# A minibinder against a putative nickel-responsive regulator

The surface covered by the binder ran along an exposed β-strand of the target, a putative nickel-responsive regulator from Pseudomonadota, taking in the loop after it and a helical stretch before it. All structures and outcomes here were computed by a model, and none was tested experimentally.

Target sequence: MQRMTITLDDDLAAELDAFIERTGALSRSEAIRDLVRTGLANRMDGPEEASCFGVISYAIDQSMRNLASRIPQSRMNRHDQTIASLSVPLDHSTTIDVVVMRGRLGDVSSYAEKLFFERGVLHGNLGLIPVAEDETPHVHHDGEEHPHTHLRVRPAF

Starting binder, 93 residues: SEEQRELADEYINREYAGFKELLRVERDGYQVRVFSDEEGNLYLAISHPDYPILLFAFVRSLGELRYTMRQVLGDVYSDEEIDRFVEEVERNR

Structure prediction before any mutation:
Amino acid sequence: MQRMTITLDDDLAAELDAFIERTGALSRSEAIRDLVRTGLANRMDGPEEASCFGVISYAIDQSMRNLASRIPQSRMNRHDQTIASLSVPLDHSTTIDVVVMRGRLGDVSSYAEKLFFERGVLHGNLGLIPVAEDETPHVHHDGEEHPHTHLRVRPAF
Amino acid sequence: SEEQRELADEYINREYAGFKELLRVERDGYQVRVFSDEEGNLYLAISHPDYPILLFAFVRSLGELRYTMRQVLGDVYSDEEIDRFVEEVERNR
């Protein structure tokens, strides 16, 4: 067991106390351990070549970008690993976007990082879902063909 | 509403600015648009004025376009109608 001392500004300490009250945590130490564990679970832990899906969400306000730097959303979403996306327009300049990608962990993570650094992008989040090819190894009695390969969600990378 | 249709068109046109539109059809409020880039990649956009959601999909082939349209629009268009749309996309490429 290791002991640590940390300093929180008043605003962050108030947020932590509100979290403790809301969740019923037994102590500040328990609340901090839970928040740290959750934050660490969200980071990338795997080889860059591992197969995955990436689920990326963000808000984007195009009015916060100058005209010369406004890259059409289709070019940002045209990464050859993008499967689908949706947008919820809030007004003429702002959408909530969700993008689903499939690819190598390194490529998906790098794309998300670049996207989240774009001006006007807020609340970027990347969810990673590790996958592998899986087989259904059956040939039925009369020789009927069945799919032998499809994707399986893995518990970890 | 008409305001949501105009906003949807604005965002779809912005999304695929500079791309060639190969298909535009509408039925029961569902608007279906297909675009290609200069490399021949295909992009499907679906909207409906009663829902504040725009759906965009990258499709790698005419076969994927057909499959995706059947899955998403099978209650709106028959398989034969979808086949004709895919043929129109192919002709306009």

The binder's fourth strand paired with target I83, S85 and S87, while its first helix lay against target P89 and the loop around H92. Each mutant was made from, and compared with, the best design so far, called the baseline. Changes always refer to binder residues.

## The paired strands and a binder loop

F56->M/F58->H replaced two fourth-strand residues whose backbones hydrogen-bonded to target S85 and I83. Predicted affinity went down, and the binder could not be placed with confidence. The phenyl rings may have supported the pairing strand, though the two changes could not be separated.

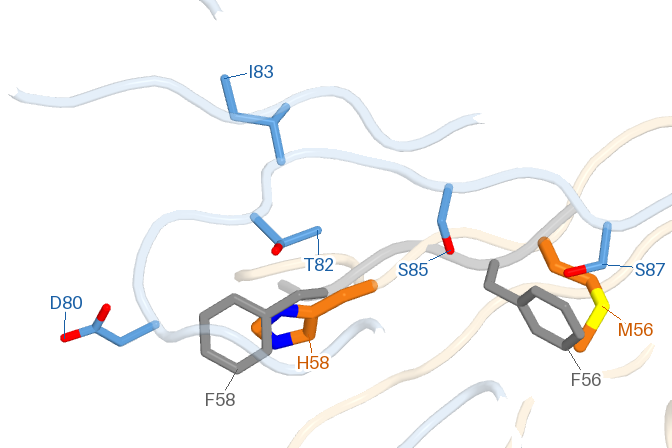
F56->M/F58->H beside target I83 and S85, with old side chains gray, new ones orange and target residues blue. Here and below, any dashes link polar atoms that lie close in one sampled model; the text goes by what most predictions agree on, which may be fewer bonds.

E38->D shortened an acidic loop residue that had no consistent contact with the target. This made for an essentially unchanged binder in the prediction. D38 also stayed clear of the target and kept the charge, so probably little was disturbed.

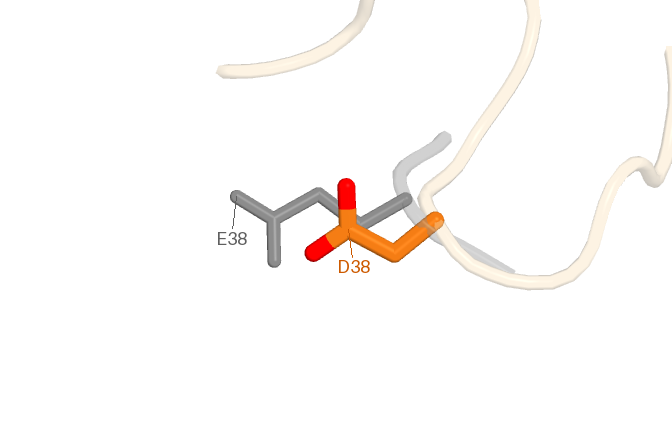
E38->D, with no target residue near enough to draw.

F56->L changed only the residue paired with target S85. The predicted effect was weaker binding, and no reliable complex emerged. Since F56 had bonded through its backbone, its ring probably mattered indirectly, perhaps by holding the strand in shape.

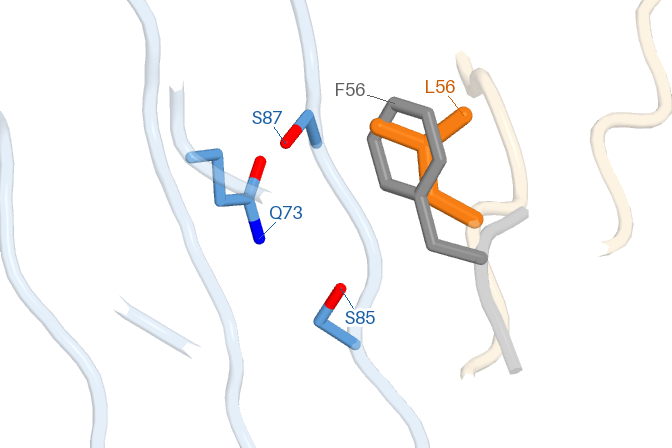
F56->L with target Q73, S85 and S87.

F56->L/F58->V put aliphatic side chains at the positions paired with target S85 and I83. The model flagged an affinity loss and again left the binder's placement uncertain. Valine suits strands, but here it did not make up for leucine at 56.

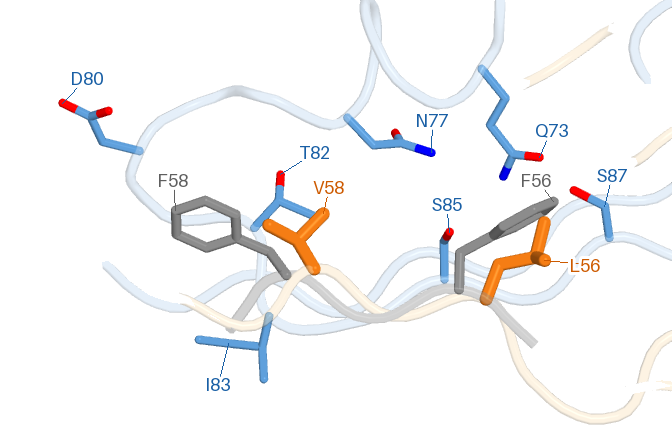
F56->L/F58->V near target T82, I83, S85 and S87.

F56->Y added a hydroxyl to the partner of target S85. Predicted affinity stayed about level, so the starting design remained the baseline. Y56 packed against target A84, although the S85 bond and binder L54's packing on target S87 dropped out. Retaining an aromatic ring was plausibly what made this change tolerable.

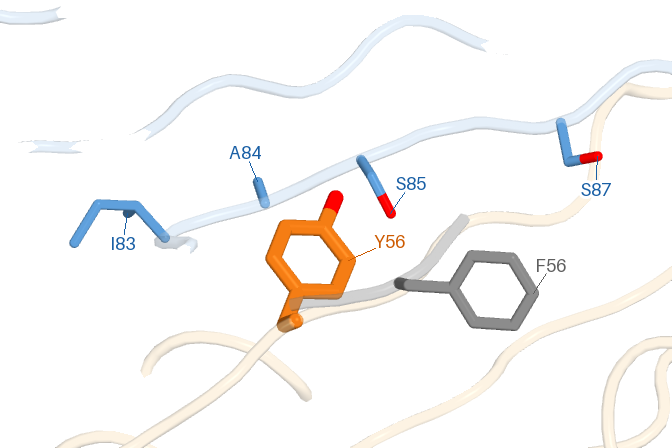
F56->Y with target I83, A84, S85 and S87.

L54->I altered a strand residue that shared a backbone hydrogen bond with target S87 and packed on S87 and P89. It made for a better predicted binder and became the baseline. I54 kept the bond and the P89 contact but no longer packed on S87. With no contact added, the gain may have come from β-branched isoleucine's preference for strands.

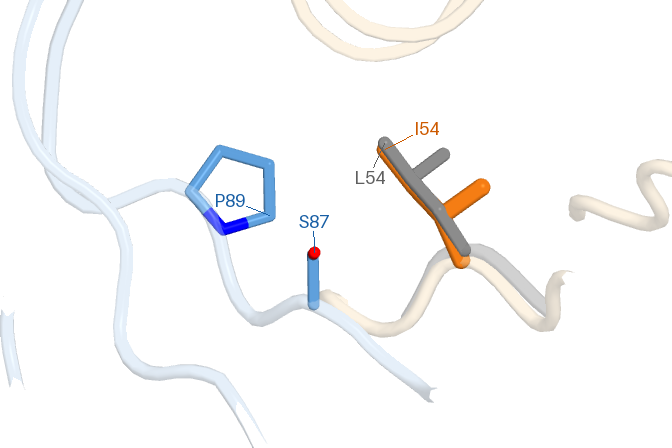
L54->I with target S87 and P89.

I53->V/L55->Y changed its neighbours: I53 had only grazed target L86, S87 and V88, and L55 had grazed S85 and L86. Binding was predicted to get stronger, and both changes were kept. V53 packed on L86, and Y55 on A84 and L86. Together they seemed to cover the target strand's hydrophobic side chains better.

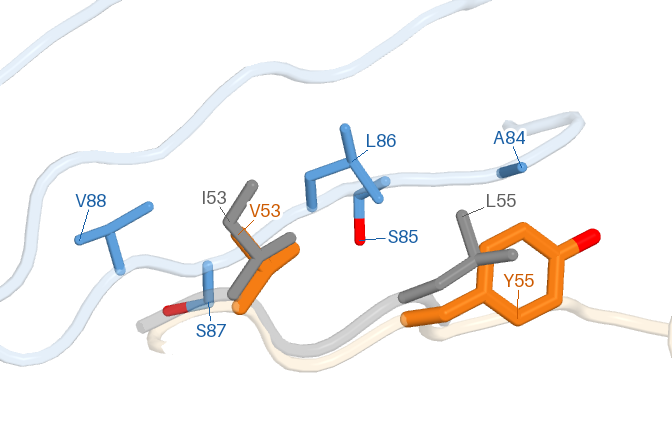
I53->V/L55->Y along target A84 to V88.

## The first helix and the surrounding sheet

E15->D/G18->L changed the end of the first helix and the following loop. In the baseline, E15 hydrogen-bonded to target S74 and formed a salt bridge with R78, while G18 brushed R75. The prediction flagged no real affinity change, and the pair was set aside.

D15 lost the bridge but contacted target P72, Q73 and S74, and L18 still only brushed R75. Binder F19, D37 and Y43 picked up target R78, while F58 lost its packing on target H79. These exchanges apparently cancelled out.

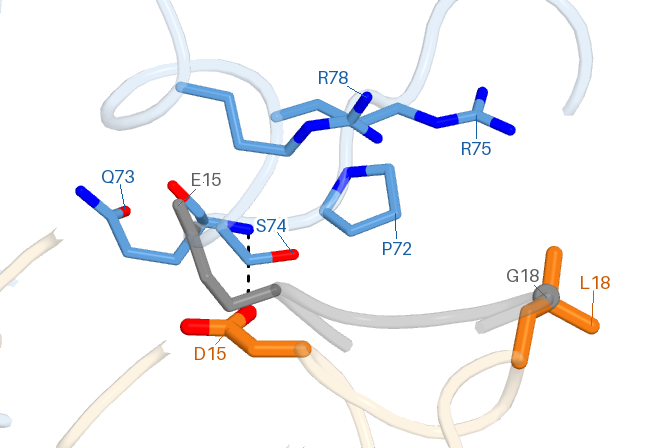
E15->D/G18->L with target P72 to R75 and R78.

Y11->K/F19->L/I54->L altered a helix, a loop and a strand position. Y11 had packed on target P89, D91, H92 and T95 and hydrogen-bonded to the backbone of D91, S93 and T94. F19 had rested on target R75, and I54 on P89 while pairing with S87. Predicted affinity fell sharply.

K11 hardly reached target Q62 and T95, L19 moved to M76, and L54 stayed paired but packed on S87 instead of P89. Binder E10's packing and R14's hydrogen bond at target H92 were lost, and new contacts by R14 and E15 did not compensate. Losing tyrosine's combination of ring and hydroxyl was a likely cause, though the mutant also undid the favorable change at 54.

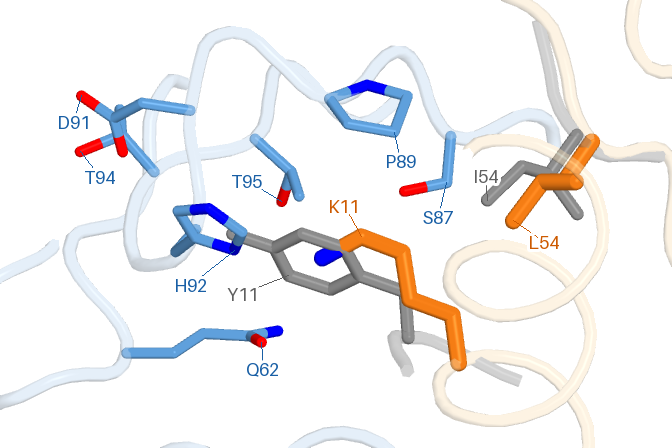
Y11->K/I54->L with target S87, P89, D91, H92 and T95.

L7->K/Y55->N/F58->S replaced helix residue L7, packed on target P89, D91 and H92, and strand residues Y55, on A84 and L86, and F58, then on H79. This made for a far worse predicted binder, with no dependable placement. Polar replacements probably stripped hydrophobic packing from across the interface, but no one change could be blamed.

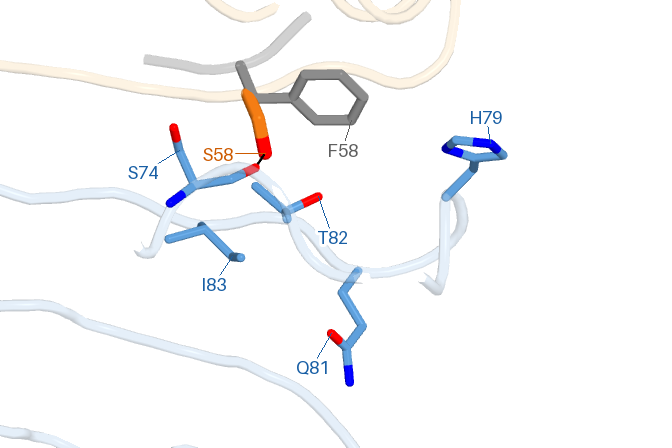
F58->S near target H79, T82 and I83.

E10->M/Y16->F changed two helix residues: E10 had hydrogen-bonded to and packed on target H92, while Y16 had no lasting target contact. The predicted effect was stronger binding, and this became the baseline.

M10 kept the packing without the hydrogen bond, and F16 remained off the target. Binder R14 gained a hydrogen bond to target Q62, L42 a backbone bond to H79, and F58 packing on T82. Methionine may suit the histidine ring, or the helix may have settled differently; neither change was tested alone.

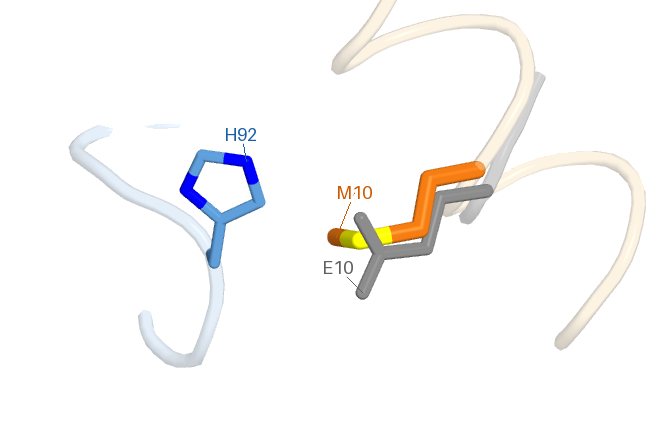
E10->M with target H92.

E15->M/Y67->V replaced E15, by then only skimming target R75, and Y67, a second-helix residue with no regular target contact. The model flagged affinity as about unchanged, and the baseline stood. M15 just reached target P72 and V67 made no steady contact, suggesting that neither position carried much of the interface.

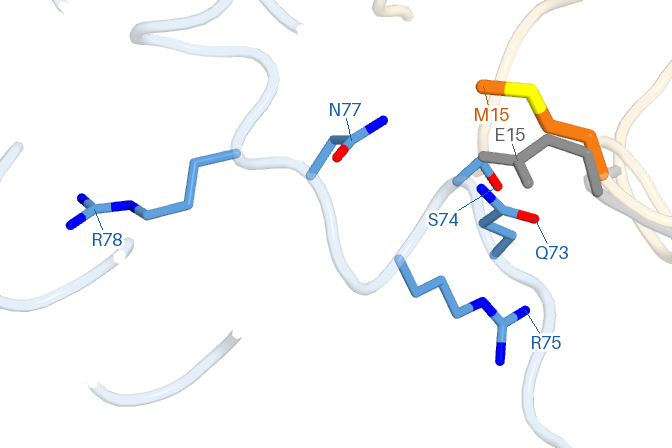
E15->M near target Q73, S74, R75 and R78.

L7->M changed the helix residue lying on target P89, D91 and H92. Predicted affinity was flat, and leucine stayed. M7 touched the same residues, as might be expected from a similarly sized hydrophobic side chain.

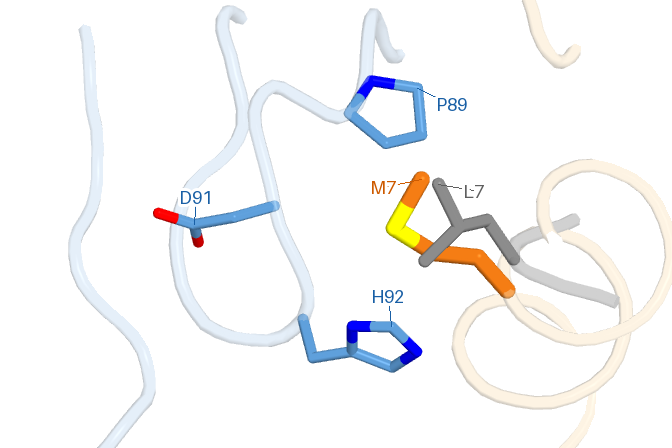
L7->M with target P89, D91 and H92.

M10->T/L42->W replaced M10, packed on target H92, and third-strand L42, whose backbone bonded to target H79. The pair made for a worse predicted binder. Neither new residue held a target contact, and binder R14 lost its bond to target Q62. Threonine was probably too short to reach H92, and bulky tryptophan may have displaced the third strand.

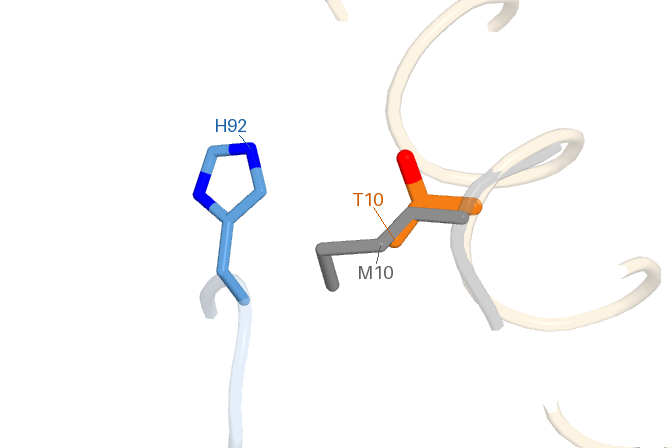
M10->T with target H92.

## The regions around target P89 and H79

L7->I/A8->H/F58->Y changed both regions. L7 had packed on target P89, D91 and H92, and its helix neighbour A8 had no stable target contact. F58 had packed on target H79, T82 and I83 while pairing with I83. Binding was predicted to get stronger, and all three changes entered the baseline.

I7 retained P89 and H92, H8 lightly touched P89, and binder V53 gained target V88. Y58 kept the pairing, packed on target R75, M76, H79 and T82, and hydrogen-bonded to R75. Tyrosine's reach into this partly polar helix offered a plausible explanation, but its contribution was not isolated.

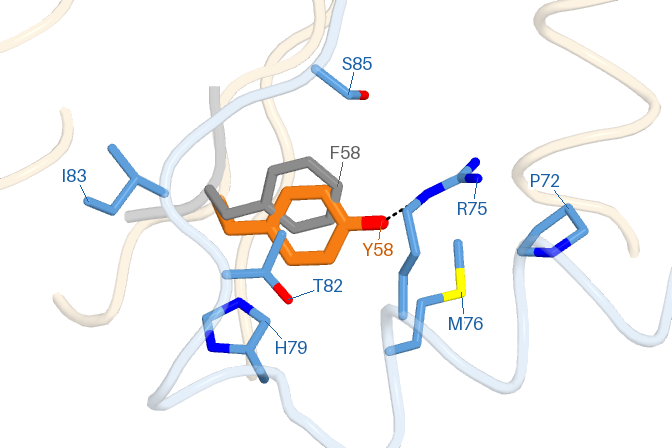
F58->Y with target R75, M76, H79, T82 and I83.

F56->L/R60->Q changed the strand partner of target S85 and a loop arginine that had loosely touched target H79 to T82. The prediction flagged an affinity loss, so the baseline stood. L56 kept its backbone bond, and Q60 hydrogen-bonded to H79. These contacts did not explain the loss, though it agreed with the earlier leucine mutants at 56.

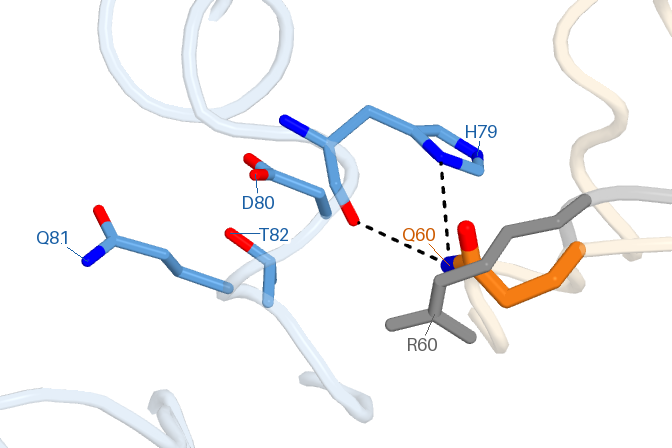
R60->Q with target H79, D80, Q81 and T82.

## What the target asked of a binder

The best design carried L7->I/A8->H/E10->M/Y16->F/I53->V/L54->I/L55->Y/F58->Y. It was predicted to bind far better than the start, with a confidently modelled interface.

Final binder: SEEQREIHDMYINREFAGFKELLRVERDGYQVRVFSDEEGNLYLAISHPDYPVIYFAYVRSLGELRYTMRQVLGDVYSDEEIDRFVEEVERNR

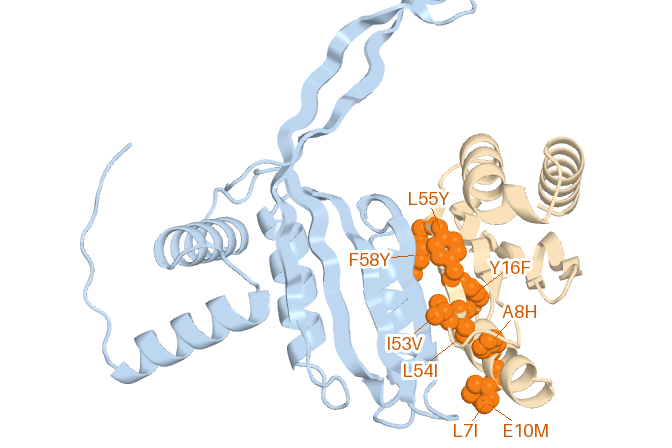
The final complex, with the target pale blue, the binder pale orange and side chains differing from the start as orange spheres.

The predictions favored a binder strand paired with target I83, S85 and S87, carrying isoleucine at 54 and an aromatic ring at 56. Valine at 53 and tyrosine at 55 together covered target A84, L86 and V88, while tyrosine at 58 extended the interface to target R75, M76 and H79.

On the first helix, they favored tyrosine at 11, packed and hydrogen-bonded against the target's H92 loop and supported by arginine at 14. Beside it, a medium-sized hydrophobic residue at 7 and methionine at 10 covered target P89 and H92.

The clearest thing to avoid was leucine at 56. Predicted binding also suffered in combined mutants with methionine at 56, lysine at 7 or 11, small polar residues at 10, 55 or 58, or tryptophan at 42, although those changes were never judged alone.